# Nanobody substitutions against a bacterial core-binding domain protein

The target is a bacterial core-binding (CB) domain-containing protein.

Target sequence: MLLSDAAKSYEADKKIEGFSAQTLNAYRIQAKLLIDYFGNININKITTLQLKNYLAESSNSLKLSSLSHRIRFLRSLFGWLHEEDIIELNPASKTKKPRVGNGFRNSLLKEKSNI

Starting nanobody, numbered sequentially and not by an antibody scheme: EVQVVESGGGLVQPGGSLRLSCAASGFTLSKNLTKLGWYRQAPGNQHERVAIITAGDKTDYPDSVKGRFTISRDNAKNTGYLQMNSLKSEDTAVYYCAALVRLVYIEFYWGQGTQVTVSS

Predicted structure:
């Protein structure tokens, strides 16, 4: 499956899950950035190291909030592709959130079905 | 061509029941369906997902309809269903069926909608 087809499939899944048009547009922007970086290659060729390099190059020009959104998108996309058996291995499973102290929380940021 | 067509909408009294149908053509539910969903939209509101069913028959509902609405499918009839019980005036909306269909890749299709009106 080419990266563009994977991105279309992911967007279709989030659309049926009831994600807002604003959220779907944000995902579409993130998918375009990913395709611009890798080209329209087969998704099974994307490695954890390549994703880490993509994020590292992005962090030089982005605020932490924008980088966090990008990391969340990658984990969601490749996690879903793996869950759907479209890819055998999840290359994003070891991508880290932006560095924070050890105090990982139990408190939750709550988003309803439309986000 | 791939499409889904809703039917079964109408006028019903509060506390009543209604069953919506979603007839699929151009694909088969047993082979190509990844997910089937029902949405509703009242005038001036955003679309709200009210039910979803996966190819493995896992279901999910928002709290607003949980326990009152049931999504199902009949692969032999190539048709999905939404059973709506204990209807309230706030359930009044246009209801849309949507399908996530795997052919070459995964695509989203939805129908034209059917009106449900809950009124005394």
């Amino acid at each position: 499956m080419l990266l563009s087809d994977a991105a279309k499939s992911y967007e279709a899944d989030k659309k049926i899950e009831g994600f807002s048009a604003q959220t779907l547009n944000a995902y579409r922007i993130q998918a375009k950035l990913l395709i611009d970086y890798f080209g329209n290659i087969n998704i099974n060729k994307i490695t954890t190291l390549q994703l880490k390099n993509y994020l590292a190059e992005s962090s030089n020009s982005l605020k932490l909030s924008s980088l966090s959104h990008r990391i969340r998108f990658l984990r969601s996309l490749f996690g879903w592709l793996h869950e759907e058996d479209i890819i055998e291995l999840n290359p994003a499973s070891k991508t880290k959130k932006p560095r924070v102290g050890n105090g990982f929380r139990n408190s939750l940021l709550k988003e309803k079905s439309n986000i | 061509e791939v499409q889904v067509v809703e039917s079964g909408g109408g006028l019903v009294q509060p506390g009543g029941s209604l069953r919506l149908s979603c007839a699929a053509s151009g694909f088969t539910l047993s082979k190509n369906l990844t997910k089937l969903g029902w949405y509703r939209q009242a005038p001036g509101n955003q679309h709200e997902r009210v039910a979803i069913i996966t190819a493995g028959d896992k279901t999910d509902y928002p709290d607003s309809v949980k326990g009152r609405f049931t999504i199902s499918r009949d692969n032999a009839k190539n048709t999905g269903y939404l059973q709506m019980n204990s209807l309230k005036s706030e359930d009044t909306a246009v209801y849309y069926c949507a399908a996530l269909v795997r052919l070459v890749y995964i695509e989203f299709y939805w129908g034209q909608g059917t009106q449900v009106t809950v009124s005394s």

All structures and binding outcomes here are computed predictions, not measurements.

1. The first substitution is A99L, in the binder's CDR3 loop. Swapped into the starting design, it makes no appreciable difference to predicted binding. Ala99 only grazes the target's Ile16, and the larger leucine does no more, so its extra hydrophobic surface apparently goes unused. Elsewhere, the binder's Arg49 stops packing against the target's Glu17. The starting design remains the best design so far.

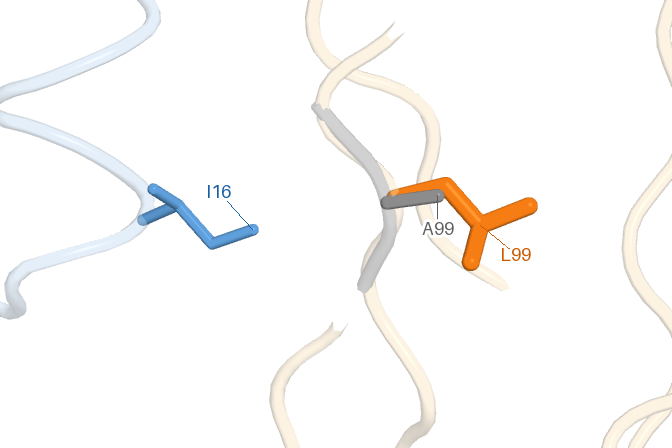
A99L beside the target's Ile16, with the old side chain in gray, the new one in orange and the target residue in blue. Here and below, any dashes link polar atoms that lie close in one sampled model; the text follows the consensus of the predictions, so the two can differ.

2. In the model, I106K in CDR3 appears to leave the nanobody worse at binding the target. Ile106 rests against the target's Ser9 and Trp80, and its backbone forms a hydrogen bond with Ser9. The lysine variant cannot be placed reliably, so its contacts are unknown. A branched hydrocarbon is a natural partner for a tryptophan ring, and a flexible, charged side chain probably fits that surface less well. Ile106 stays.

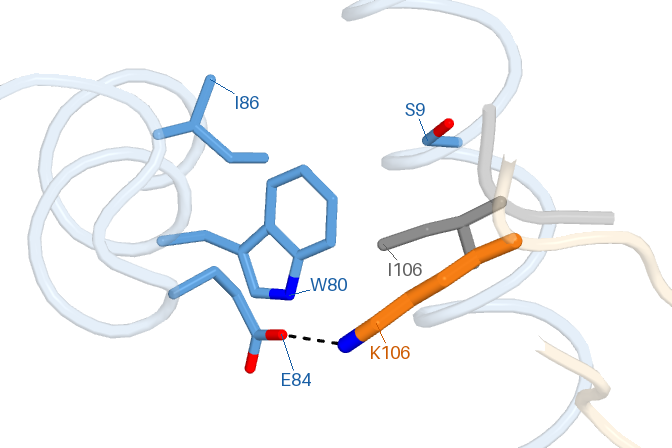
I106K with the target's Ser9, Trp80, Glu84 and Ile86.

3. Next is A98E, at the base of CDR3, and the predicted verdict is a large loss. The small methyl group of Ala98 sits against the target's Ile16, whereas glutamate leaves the model without a dependable bound structure. Both size and charge may be responsible: glutamate needs more room, and burying its carboxylate beside a hydrophobic side chain would strip away water with little in return. The design keeps Ala98.

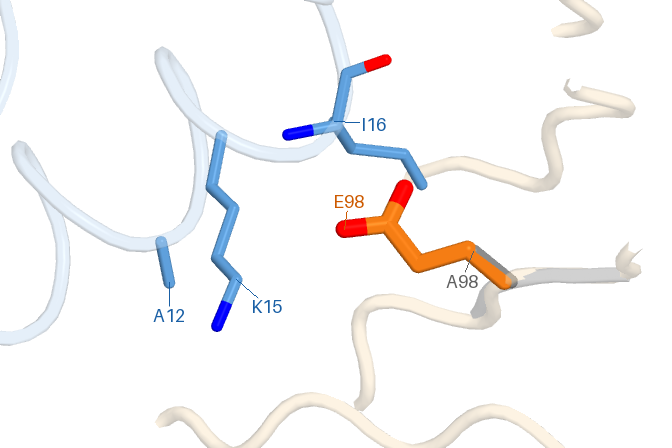
A98E laid onto the earlier design's pose, with the target's Ala12, Lys15 and Ile16.

4. With Y105L in CDR3, the modelled complex seems more tightly bound. Tyr105 lies against the target's Asp5 and Lys8, while Leu105 keeps only the contact with Asp5. The binder's Arg49 also loses its packing against the target's Glu17, as it does in the first variant. These contacts do not explain the gain, though the smaller side chain might let the loop settle more comfortably. Y105L is carried forward into the best design so far.

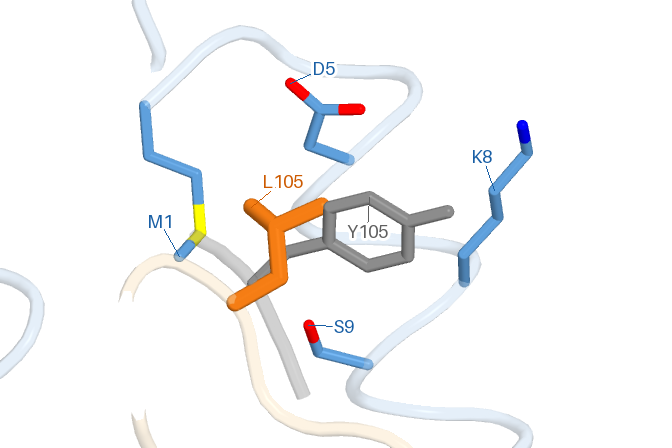
Y105L with the target's Met1, Asp5, Lys8 and Ser9.

5. Grafting the CDR3 substitution L100H onto the best design so far greatly loosens its predicted grip on the target. Leu100 nestles against Ala12, Asp13 and Ile16 on a target helix, and with histidine there is no trustworthy arrangement to compare. Alanine and isoleucine offer a nonpolar surface, which probably suits leucine much better than a flat, polar ring whose nitrogens need hydrogen-bond partners. Leu100 is retained.

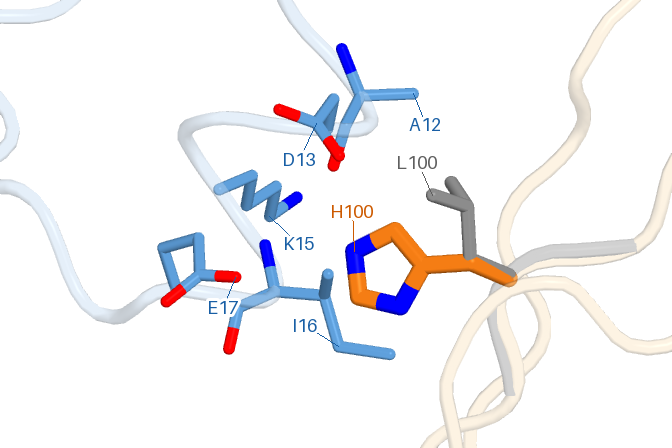
L100H superimposed on the earlier design's pose, with the target's Ala12, Asp13, Lys15, Ile16 and Glu17.

6. Variant R102Y, also in CDR3, behaves as a weaker binder in the prediction. In the best design so far, Arg102 donates a hydrogen bond to the backbone of the target's Glu84. Tyrosine loses that bond and only brushes the target's Met1 and Ile86. The likely reading is that glancing contact from an aromatic ring cannot replace a well-directed polar interaction, and arginine's positive charge may also suit this acidic stretch of the target. Arg102 stays.

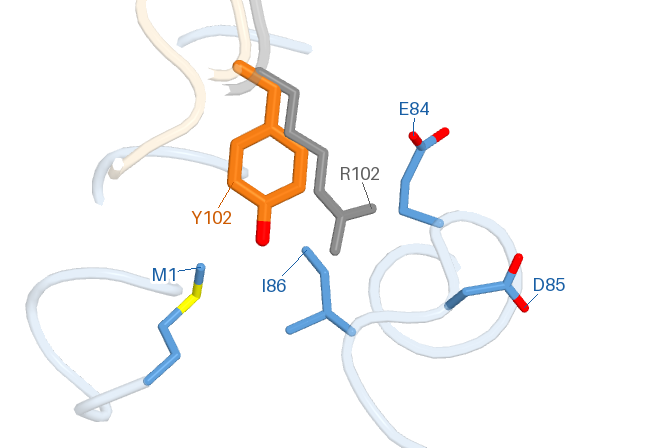
R102Y with the target's Met1, Glu84, Asp85 and Ile86.

7. Swapped into the best design so far, T34R in CDR1 boosts predicted binding. The short side chain of Thr34 hardly reaches the target's Glu84, but Arg34 forms a salt bridge with it. Arginine brings both the length to cross the gap and a positive charge to pair with the carboxylate, which plausibly accounts for the gain. The best design so far now carries Y105L and T34R.

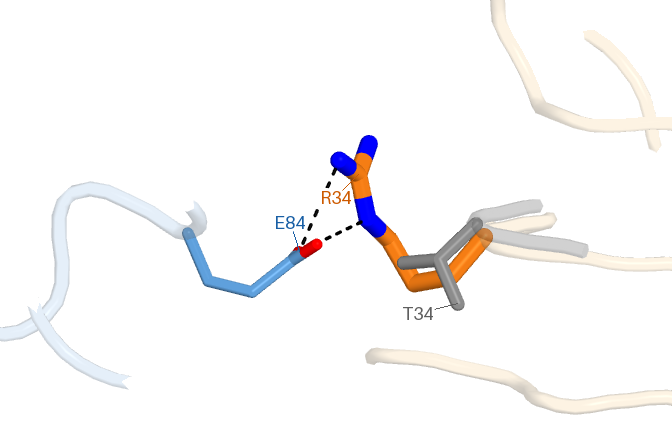
T34R with the target's Glu84.

8. In the model, L100G in CDR3 appears to leave the nanobody far worse at binding. Glycine removes the whole side chain that lies against the target's Ala12, Asp13 and Ile16, and the variant's bound position becomes uncertain. Histidine changes the chemistry at this site, while glycine probably leaves a hollow over the helix and may make the loop floppier too. Both results suggest that leucine's packing matters, and Leu100 is kept.

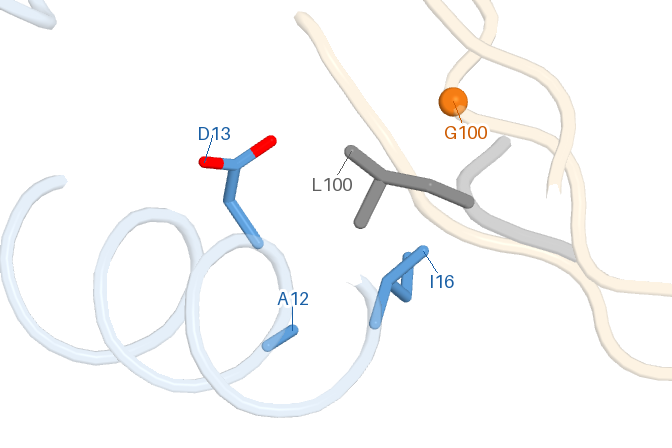
L100G with the target's Ala12, Asp13 and Ile16.

9. For G37F, at the end of CDR1, the computed verdict is a large loss. Gly37 makes only faint contact with the target's Ile16, and the phenylalanine variant yields no convincing complex. Faint contact does not always mean there is space to fill. A ring here may collide with the target's Ile16 or displace the binder side chains gathered around it. The substitution is dropped.

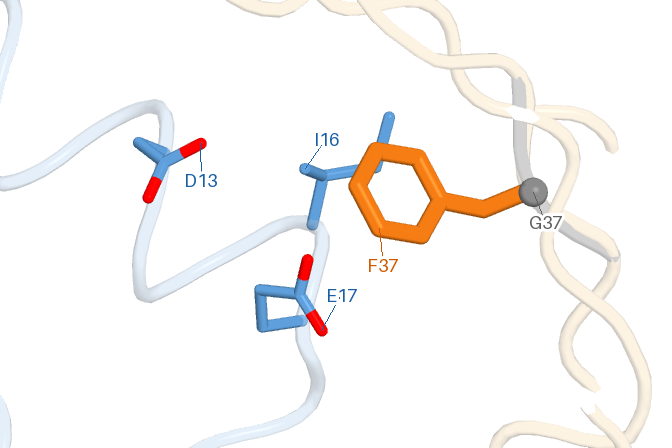
G37F laid onto the earlier design's pose, with the target's Asp13, Ile16 and Glu17.

10. With G37W at the same CDR1 position, the predicted complex seems much more loosely bound. Glycine's light touch on the target's Ile16 again gives way to a structure too uncertain to read. Tryptophan is larger still than phenylalanine, so the two results are consistent with a site that has no room for an aromatic ring. They do not tell us whether a small side chain would fit. Gly37 remains.

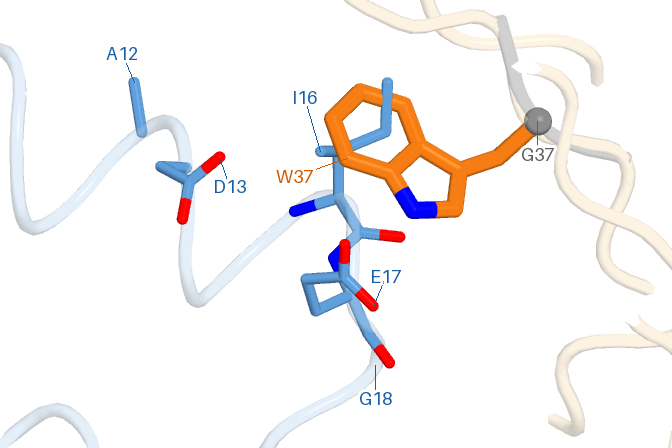
G37W superimposed on the earlier design's pose, with the target's Ala12, Asp13, Ile16, Glu17 and Gly18.

11. Introducing K35V into CDR1 of the best design so far sharply loosens its modelled grip. Lys35 forms salt bridges with the target's Asp13 and Glu17 and also leans against Ile16 on the same helix. The model cannot settle on a binding arrangement for the valine variant. Valine is hydrophobic but short and uncharged, so losing the link to the two acidic residues is a likely cause. Lys35 is retained.

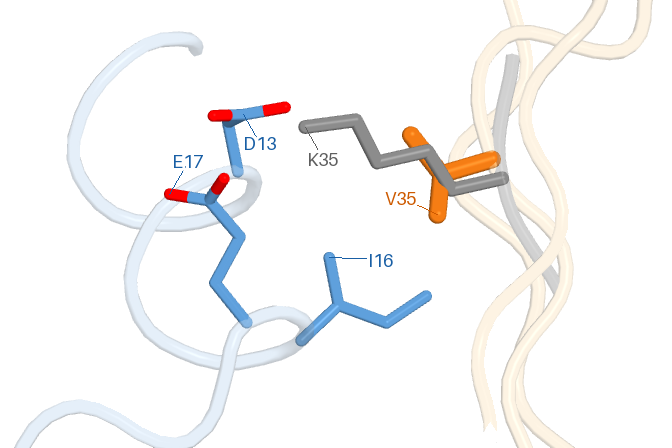
K35V with the target's Asp13, Ile16 and Glu17.

12. Variant L100F, in CDR3, is predicted to be a severely compromised binder. Leucine's contacts with the target's Ala12, Asp13 and Ile16 have no reliably modelled counterpart with phenylalanine. Since both side chains are nonpolar, hydrophobicity alone does not seem to be enough. Taken with histidine and glycine, the result suggests that this site depends on leucine's size and branched shape. Leu100 stays.

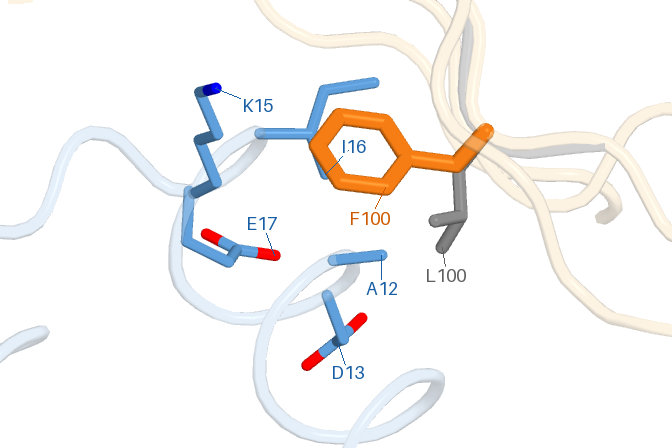
L100F laid onto the earlier design's pose, with the target's Ala12, Asp13, Lys15, Ile16 and Glu17.

13. Swapped into the best design so far, G56S in CDR2 leaves predicted binding about the same. Neither Gly56 nor Ser56 makes a lasting contact with the target. A small polar side chain away from the interface presumably faces water, where it has little to add or disturb. The substitution is not carried forward.

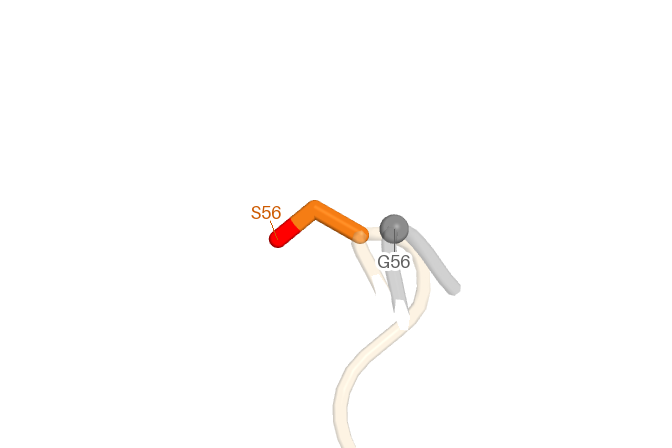
G56S, with no target residue close enough to be drawn.

14. In the model, F108Y in CDR3 appears to leave the nanobody no better or worse at binding. Phe108 lies across the target's Ala12, Lys15 and Ile16, and Tyr108 covers the same residues. The two side chains differ only by a hydroxyl group, which seems to bring neither a useful bond nor a clash. The best design so far is unchanged.

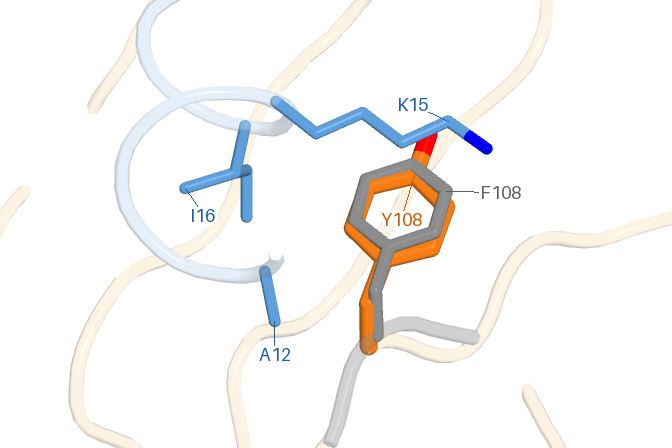
F108Y with the target's Ala12, Lys15 and Ile16.

15. Next is K35R in CDR1, and the predicted verdict is a large loss. Arginine preserves the positive charge that Lys35 presents to the target's Asp13 and Glu17, yet the variant has no well-defined bound structure. Its broad, flat guanidinium group may not fit where lysine's compact amine sits, close to the target's Ile16. Together with K35V, this suggests that the position needs both charge and a slender shape. Lys35 stays.

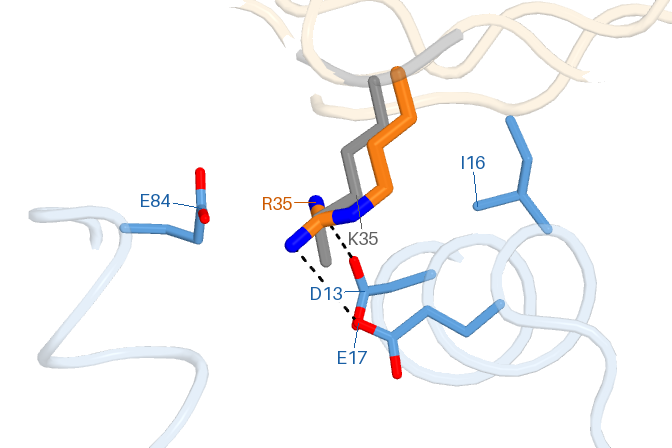
K35R with the target's Asp13, Ile16, Glu17 and Glu84.

16. With F108G in CDR3, the modelled complex seems much more tightly bound. The ring that covers the target's Ala12, Lys15 and Ile16 is gone, and Gly108 only skims Ala12. However, the binder's framework residue Trp110 now packs against the target's Lys15 and Ile16. A plausible inference is that a ring at position 108, whether phenylalanine or tyrosine, keeps Trp110 from a surface it suits better. Glycine's flexibility may also help the loop adjust. F108G is carried forward.

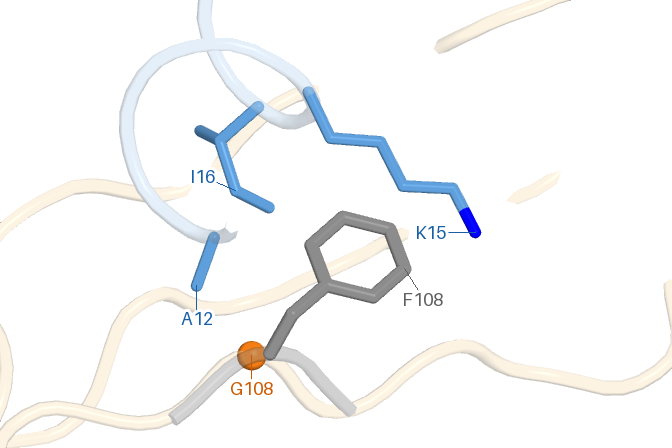
F108G with the target's Ala12, Lys15 and Ile16.

The best design overall combines T34R, Y105L and F108G. It is predicted to bind far better than the starting nanobody, and its interface is modelled with confidence.

Final sequence: EVQVVESGGGLVQPGGSLRLSCAASGFTLSKNLRKLGWYRQAPGNQHERVAIITAGDKTDYPDSVKGRFTISRDNAKNTGYLQMNSLKSEDTAVYYCAALVRLVLIEGYWGQGTQVTVSS

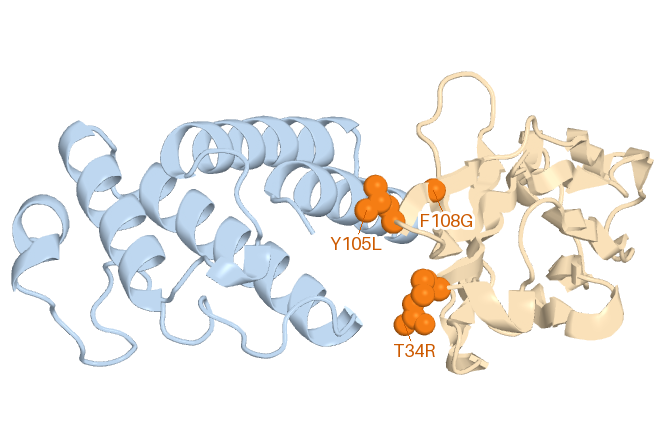
The whole final complex, with the target in pale blue, the binder in pale orange and the substitutions T34R, Y105L and F108G marked by orange spheres.

Against this target, the predictions favor a binder that fits closely around the target's Ile16. The binder's Lys35, Tyr39, Ile52, Leu100 and Trp110 all pack against that residue, and Tyr39 also hydrogen-bonds to its backbone. Binder position 100 strongly favors leucine over histidine, phenylalanine or glycine. Nearby positions do best when small: glycine at 37, alanine at 98 and glycine at 108, the last apparently giving Trp110 access to the helix.

Around that hydrophobic center, the predictions favor positive side chains that reach the target's acidic residues. The binder's Lys35 pairs with the target's Asp13 and Glu17, and the binder's Arg49 also engages Glu17. The target's Glu84 takes a salt bridge from the binder's Arg34 and, through its backbone, a hydrogen bond from Arg102. In CDR3, isoleucine is preferred to lysine at 106, against the target's Ser9 and Trp80, and leucine to tyrosine at 105, beside the target's Asp5. The binder's Tyr39, Arg49, Ile52 and Trp110 are never substituted, so their roles rest on modelled contacts alone.

The predictions disfavor aromatic rings at binder positions 37, 100, 102 and 108, glutamate at 98, lysine at 106, and replacing Lys35 with either valine or arginine. Overall, they favor a snug, uncrowded fit around the target's Ile16, bordered by positive charges of suitable length and shape.